# Antibody variants against a bacterial FecR C-terminal domain-containing protein

The target is a bacterial FecR C-terminal domain-containing protein: MEYISWKDGYMQLNKATLTDVLKKIGRYYNIEFNYDAALNLQDQTCSGKLFLSDNLNDVLESFSKMTFLEYITMNDGVIYIDRPGKL

The starting antibody Fv, numbered sequentially along each chain: VH: EVQLVESGGGVVQPGGSLRLSCAASGFTISSYAMHWVRQAPGKGLEWVSVIRGGRGYTYYADSVKGRFSISRDDSKNSLYLQMNSLRTEDTALYYCAKGMPDFRYNPTEQINAMDVWGQGTTVTVSS VL: QSVLTQPPSASGTPGQRVTISCSGSSSRFGRLLVNWYQQLPGTAPKLLIYSNNKRPSGVPDRFSGSKSGTSASLAISGLQSEDEADYYCAAEISNRRLVFGGGTKLTVL

All structures and changes in binding described here are computed predictions, not measurements.

## Heavy-chain R52K

Heavy-chain R52, in CDR-H2, forms a salt bridge with E61 on a target helix. With lysine here, predicted binding is much stronger, and R52K enters the running best.

K52 keeps the bridge and also rests against E61, so the slimmer cation may fit better. Heavy-chain Q110 gains a hydrogen bond to target N57, while heavy-chain R55 and D102 lose theirs to the target.

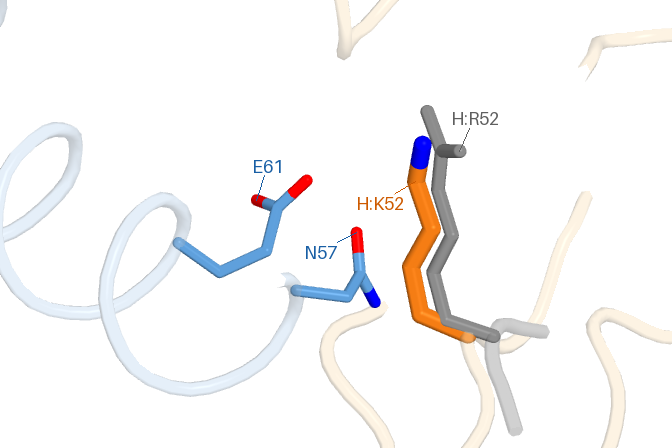
Heavy-chain R52K near N57 and E61, with the old side chain gray, the new one orange and target residues blue. These views use one predicted model apiece and draw its polar contacts as dashes; some don't hold up in repeat predictions, and the text doesn't count them.

## Heavy-chain F103S

Heavy-chain F103, in CDR-H3, has no lasting contact with the target. Serine makes predicted binding much weaker.

S103 makes no lasting contact either, but others shift: heavy-chain R104 gains a salt bridge to target D54, and light-chain R31 loses its backbone pairing with target N75. Any effect is probably indirect.

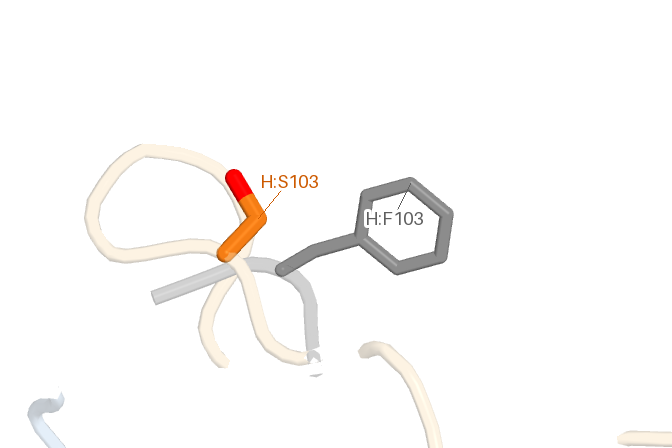
Heavy-chain F103S, with no target residue close enough to draw.

## Light-chain R96F

Light-chain R96, in CDR-L3, hydrogen-bonds to target S64, including its backbone, and lies against target E70. Predicted binding falls steeply with phenylalanine.

The antibody cannot be placed reliably, so its new contacts are unknown. A neutral ring that cannot donate hydrogen bonds probably suits this polar spot poorly.

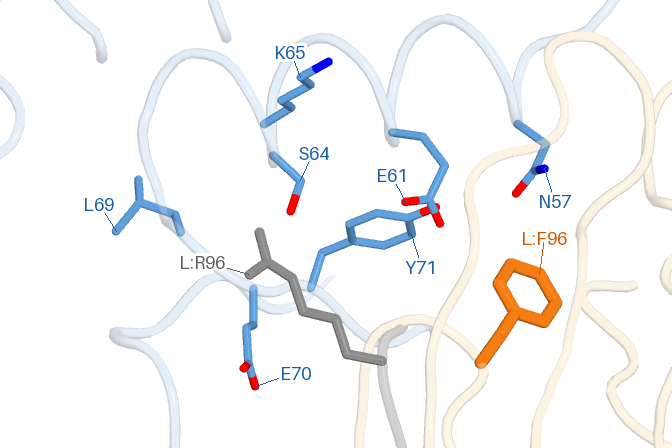
Light-chain R96F overlaid on the earlier pose, near target S64, K65 and E70.

## Heavy-chain T108Y with light-chain R28V and R96W

Heavy-chain T108 grazes target T73 and G77. Light-chain R28, in CDR-L1, lies against target Y80 and L87, forms a salt bridge with D82 and hydrogen-bonds to the K86 backbone. Light-chain R96 holds target S64 and E70. Mutating all three gives much weaker predicted binding.

The pose is uncertain. Removing both arginines is a plausible cause, but the effects cannot be separated.

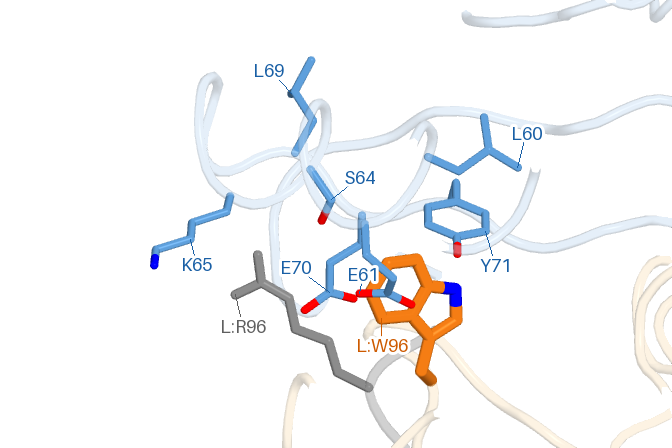
Light-chain R96W overlaid on the earlier pose, near target S64, K65 and E70.

## Light-chain R96Y

Tyrosine offers a hydroxyl in place of light-chain R96, the partner of target S64 and E70. Predicted binding is again much weaker.

No dependable pose emerges. Even a polar ring seems a poor substitute for arginine's flexible, positively charged side chain.

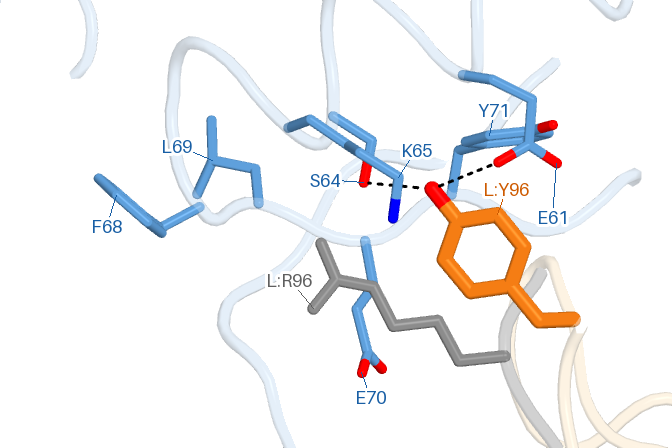
Light-chain R96Y near target S64, K65 and E70.

## Light-chain I93M and N95V

In CDR-L3, light-chain I93 brushes target I72 and L87. Light-chain N95 hydrogen-bonds to target E61 and S64, lies against Y71 and bonds to its backbone. The pair sharply weakens predicted binding.

The complex is too uncertain to read. N95V is the likelier culprit, since valine cannot reproduce an amide's hydrogen bonds, though it is not tested alone.

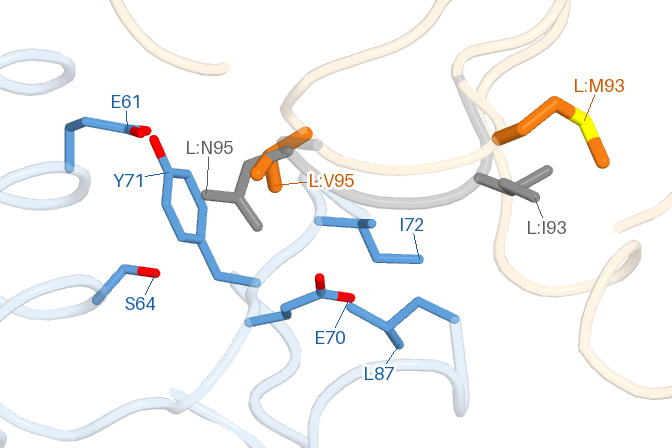
Light-chain N95V and I93M near target E61, S64, Y71 and I72.

## Heavy-chain Y105F with light-chain R96Y

Heavy-chain Y105 skims target I31 and L56, while light-chain R96 engages target S64 and E70. This variant's predicted binding is far weaker.

Its placement is unreliable. R96Y alone does the same, so little can be learned about Y105F.

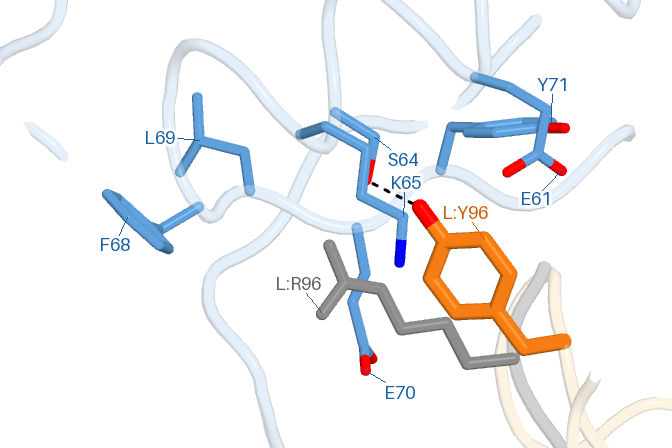
Light-chain R96Y among target E61, S64, K65 and E70.

## Heavy-chain G53A with light-chain S94G

Heavy-chain G53 lightly touches target N55 and D58. Light-chain S94 hydrogen-bonds to target E70 and sits against it and L87. Together, the mutations leave predicted binding much weaker.

A53 stays peripheral, G94 loses the E70 bond, and the pose moves. Light-chain N95 releases target E61, and light-chain R96 releases the target S64 backbone. Glycine may loosen CDR-L3, although a contribution from G53A remains possible.

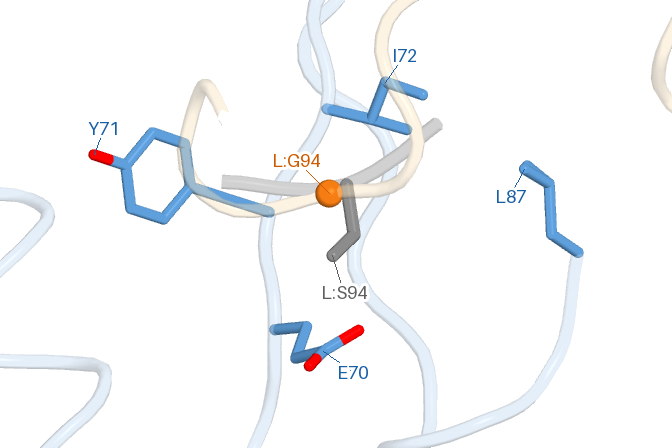
Light-chain S94G near target E70, Y71, I72 and L87.

## Light-chain R28E, L33S and R97Y

Light-chain R28 reaches target Y80, D82, K86 and L87. Light-chain L33 rests on target N75, and light-chain R97 grazes target G85 and L87. Predicted binding drops far below the running best.

No trustworthy pose is found. Glutamate at 28 could repel target D82, but the other mutations may matter too.

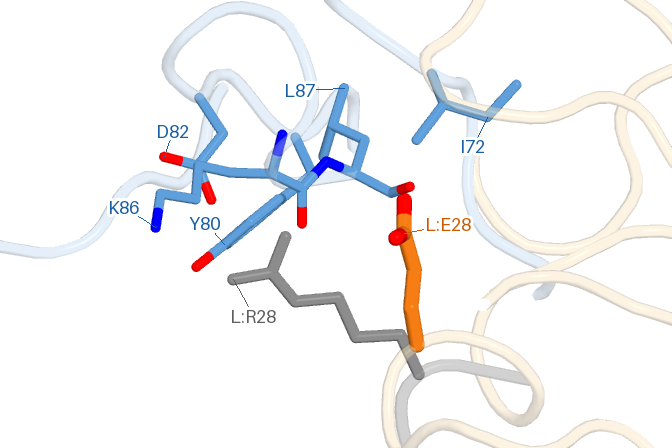
Light-chain R28E overlaid on the earlier pose, near target Y80, D82, K86 and L87.

## Heavy-chain T108P with light-chain N95S

Heavy-chain T108 only brushes target T73 and G77, whereas light-chain N95 links target E61, S64 and Y71. The result is much weaker predicted binding.

P108 skims target L56. S95 merely grazes target E70, and neighboring light-chain S94 loses its E70 bond. Serine may be too short to span helix and strand as asparagine does, though this pair does not isolate it.

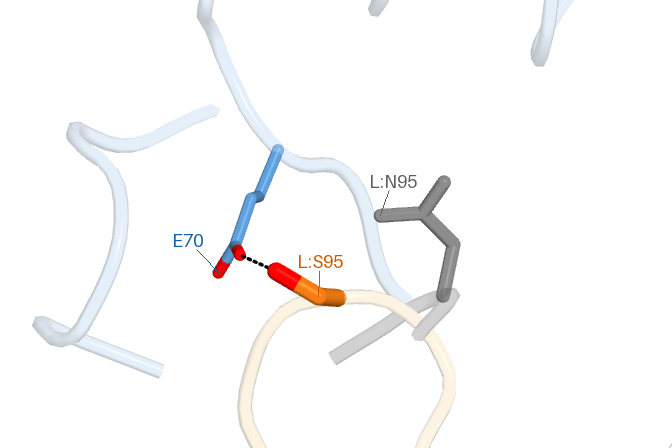
Light-chain N95S near target E70, with the old binder overlaid on the new pose.

## Light-chain R28N

This variant changes only light-chain R28, which contacts target Y80, D82, K86 and L87. Asparagine weakens predicted binding considerably.

N28 just reaches target K86 and L87, without the salt bridge or backbone hydrogen bond. Arginine's length and charge both plausibly help it engage the target's tail.

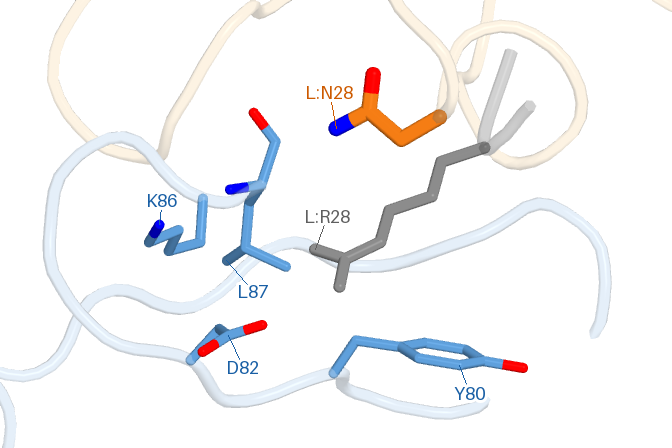
Light-chain R28N near target Y80, D82, K86 and L87.

## Light-chain E92W and S94E

Light-chain E92 lies against target I72, and light-chain S94 hydrogen-bonds to target E70. With both replaced, predicted binding is far weaker.

The pose is unresolved. Tryptophan could crowd the target strand, and glutamate at 94 could repel E70.

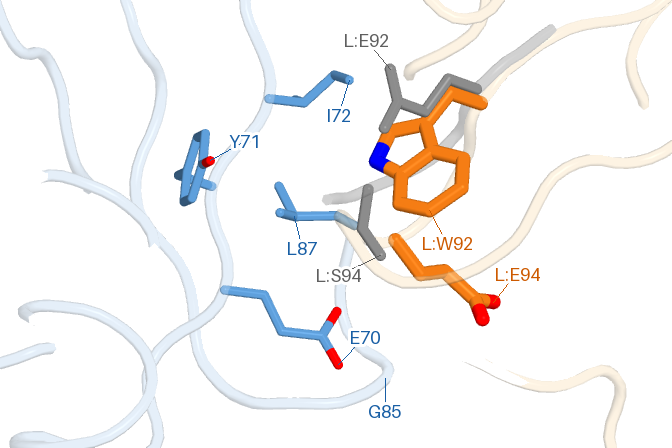
Light-chain S94E and E92W overlaid on the earlier pose, near target E70, Y71 and I72.

## Light-chain L33P

Light-chain L33, in CDR-L1, leans on N75 in a target strand. Proline brings a large loss in predicted binding.

P33 touches both target M74 and N75, and light-chain N52 gains a bond to N75, but light-chain G30 loses its backbone bond there. The contacts don't clearly explain the loss; proline may strain the loop.

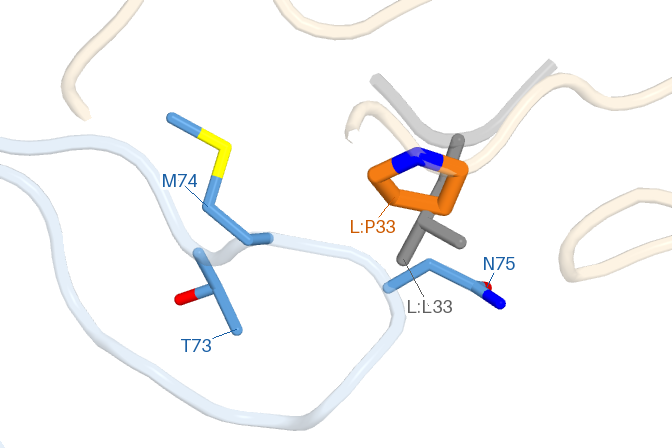
Light-chain L33P near target T73, M74 and N75.

## Heavy-chain Y57D with light-chain L33Y and S94G

Heavy-chain Y57 covers target E61 and K65, light-chain L33 touches target N75, and light-chain S94 bonds to target E70. Predicted binding comes out much weaker.

Y33 adds contacts with target M74 and the N75 backbone, but D57 sits near the acidic target D58 and E61, probably causing repulsion. Light-chain N95 and R96 lose the same bonds as in the earlier S94G variant, which suggests that glycine contributes.

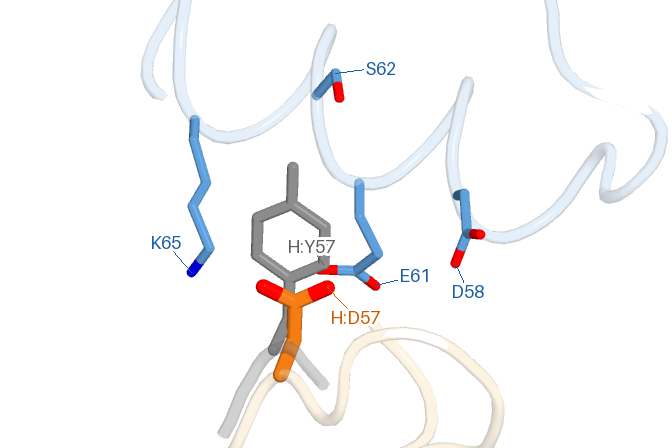
Heavy-chain Y57D near target D58, E61, S62 and K65.

## Heavy-chain T108P with light-chain E92A

Heavy-chain T108 lightly contacts target T73 and G77, and light-chain E92 rests against target I72. Predicted binding is stronger, and both mutations join R52K in the running best.

P108 and A92 only graze target L56 and I72, respectively. However, heavy-chain Y105 settles against target L56 and I79, and the heavy-chain G53 backbone bonds to target N57 as heavy-chain Q110 lets go. Proline may reshape CDR-H3, while alanine removes a charge beside hydrophobic I72; either could help. The result also points to N95S as the main problem in the earlier T108P variant.

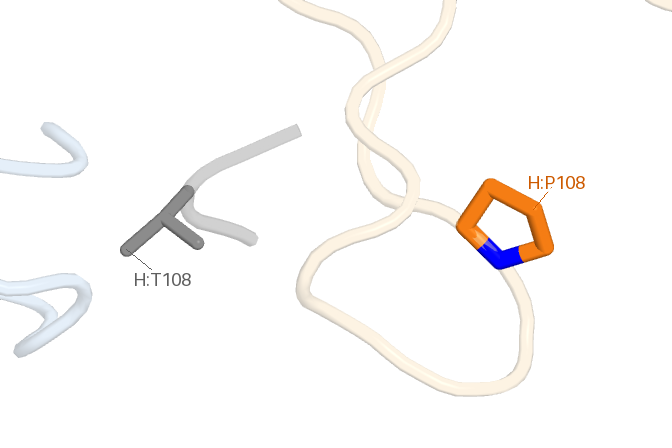
Heavy-chain T108P with the old binder overlaid on the new pose, and no target residue close enough to draw.

## Heavy-chain Y57F with light-chain R31Q

Heavy-chain Y57 lies across target E61 and K65. Light-chain R31 touches target M74 and Y80 and pairs with the N75 backbone. Predicted binding is essentially unchanged, so neither mutation is kept.

F57 retains its contacts and adds target S62. Q31 keeps target M74 and the backbone pairing but loses Y80. Unless the effects cancel, the tyrosine hydroxyl and this arginine's charge seem dispensable.

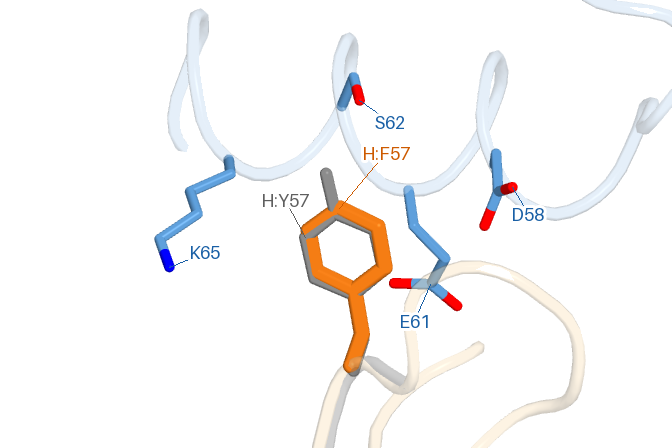
Heavy-chain Y57F near target D58, E61, S62 and K65.

## Heavy-chain G53S and F103S with light-chain I93V

Heavy-chain G53 bonds through its backbone to target N57, heavy-chain F103 has no persistent target contact, and light-chain I93 brushes target L87. The combination strengthens predicted binding, and all three enter the running best.

S53 hydrogen-bonds to target N55, a possible source of the gain. S103 stays clear, and V93 skims target I72 and L87. F103S was costly alone in an earlier design, so its effect either depends on context or is outweighed here.

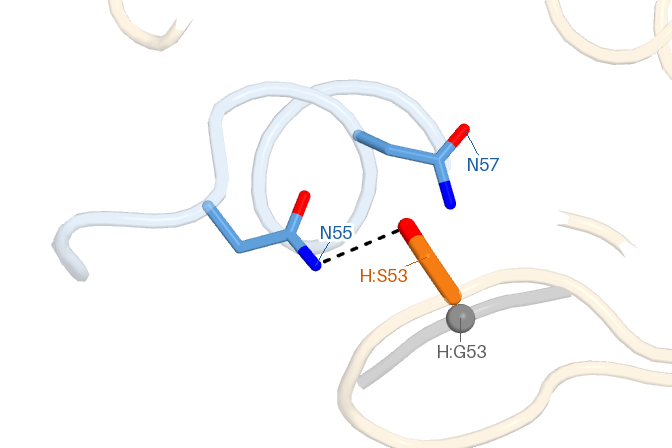
Heavy-chain G53S near target N55 and N57.

## Heavy-chain Y105R with light-chain R31W and S94K

Heavy-chain Y105 now grazes target I31, light-chain R31 rests on target M74 and Y80, and light-chain S94 bonds to target E70. Predicted binding becomes much weaker, and the running best stands.

The antibody has no reliable placement. Tryptophan or lysine may crowd the target strands, or arginine may sit badly near hydrophobic I31; the variant cannot distinguish these explanations.

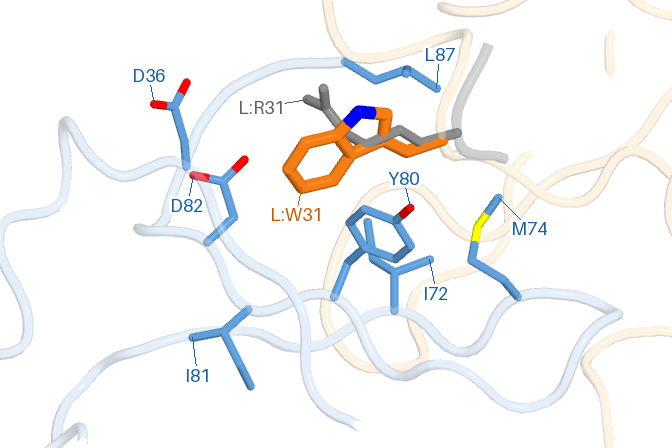
Light-chain R31W near target I72, M74 and Y80.

## What this target wants from a binder

The overall best carries heavy-chain R52K, G53S, F103S and T108P with light-chain E92A and I93V. Its modelled interface is confident, and its predicted binding is much stronger than the starting antibody's.

Its sequences are: VH: EVQLVESGGGVVQPGGSLRLSCAASGFTISSYAMHWVRQAPGKGLEWVSVIKSGRGYTYYADSVKGRFSISRDDSKNSLYLQMNSLRTEDTALYYCAKGMPDSRYNPPEQINAMDVWGQGTTVTVSS VL: QSVLTQPPSASGTPGQRVTISCSGSSSRFGRLLVNWYQQLPGTAPKLLIYSNNKRPSGVPDRFSGSKSGTSASLAISGLQSEDEADYYCAAAVSNRRLVFGGGTKLTVL

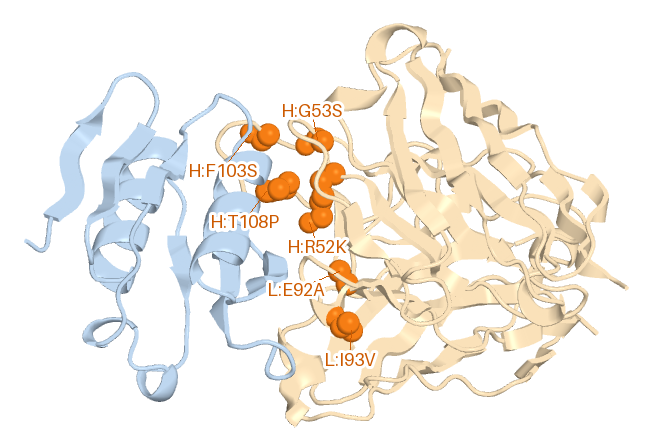
The final complex, with the target pale blue, the binder pale orange and side chains that differ from the start as orange spheres.

Along the target's acidic helix, the predictions favor lysine at heavy-chain 52 to pair with E61, and an aromatic ring at heavy-chain 57 over E61 and K65. Heavy-chain R55 and Y59 add hydrogen bonds to target D58 and E61, respectively, and heavy-chain S53 reaches target N55.

Where that helix meets the strand, they favor keeping light-chain S94, N95 and R96: a small hydroxyl for target E70, an amide linking target E61, S64 and Y71, and a flexible cation that bonds to S64 and, in the final design, forms a salt bridge with E70. They also favor light-chain R28 reaching the backbone of target G85 to L87, and light-chain L33 against target M74 and N75.

The clearest things to avoid are aromatics at light-chain 96, asparagine at light-chain 28 and proline at light-chain 33. Combined mutations also argue, less directly, against replacing light-chain S94 or N95, or placing acids beside the target's acids. Apart from R52K, the predicted gains come from combinations of small side chains at the edges of the interface, with these central polar contacts left in place.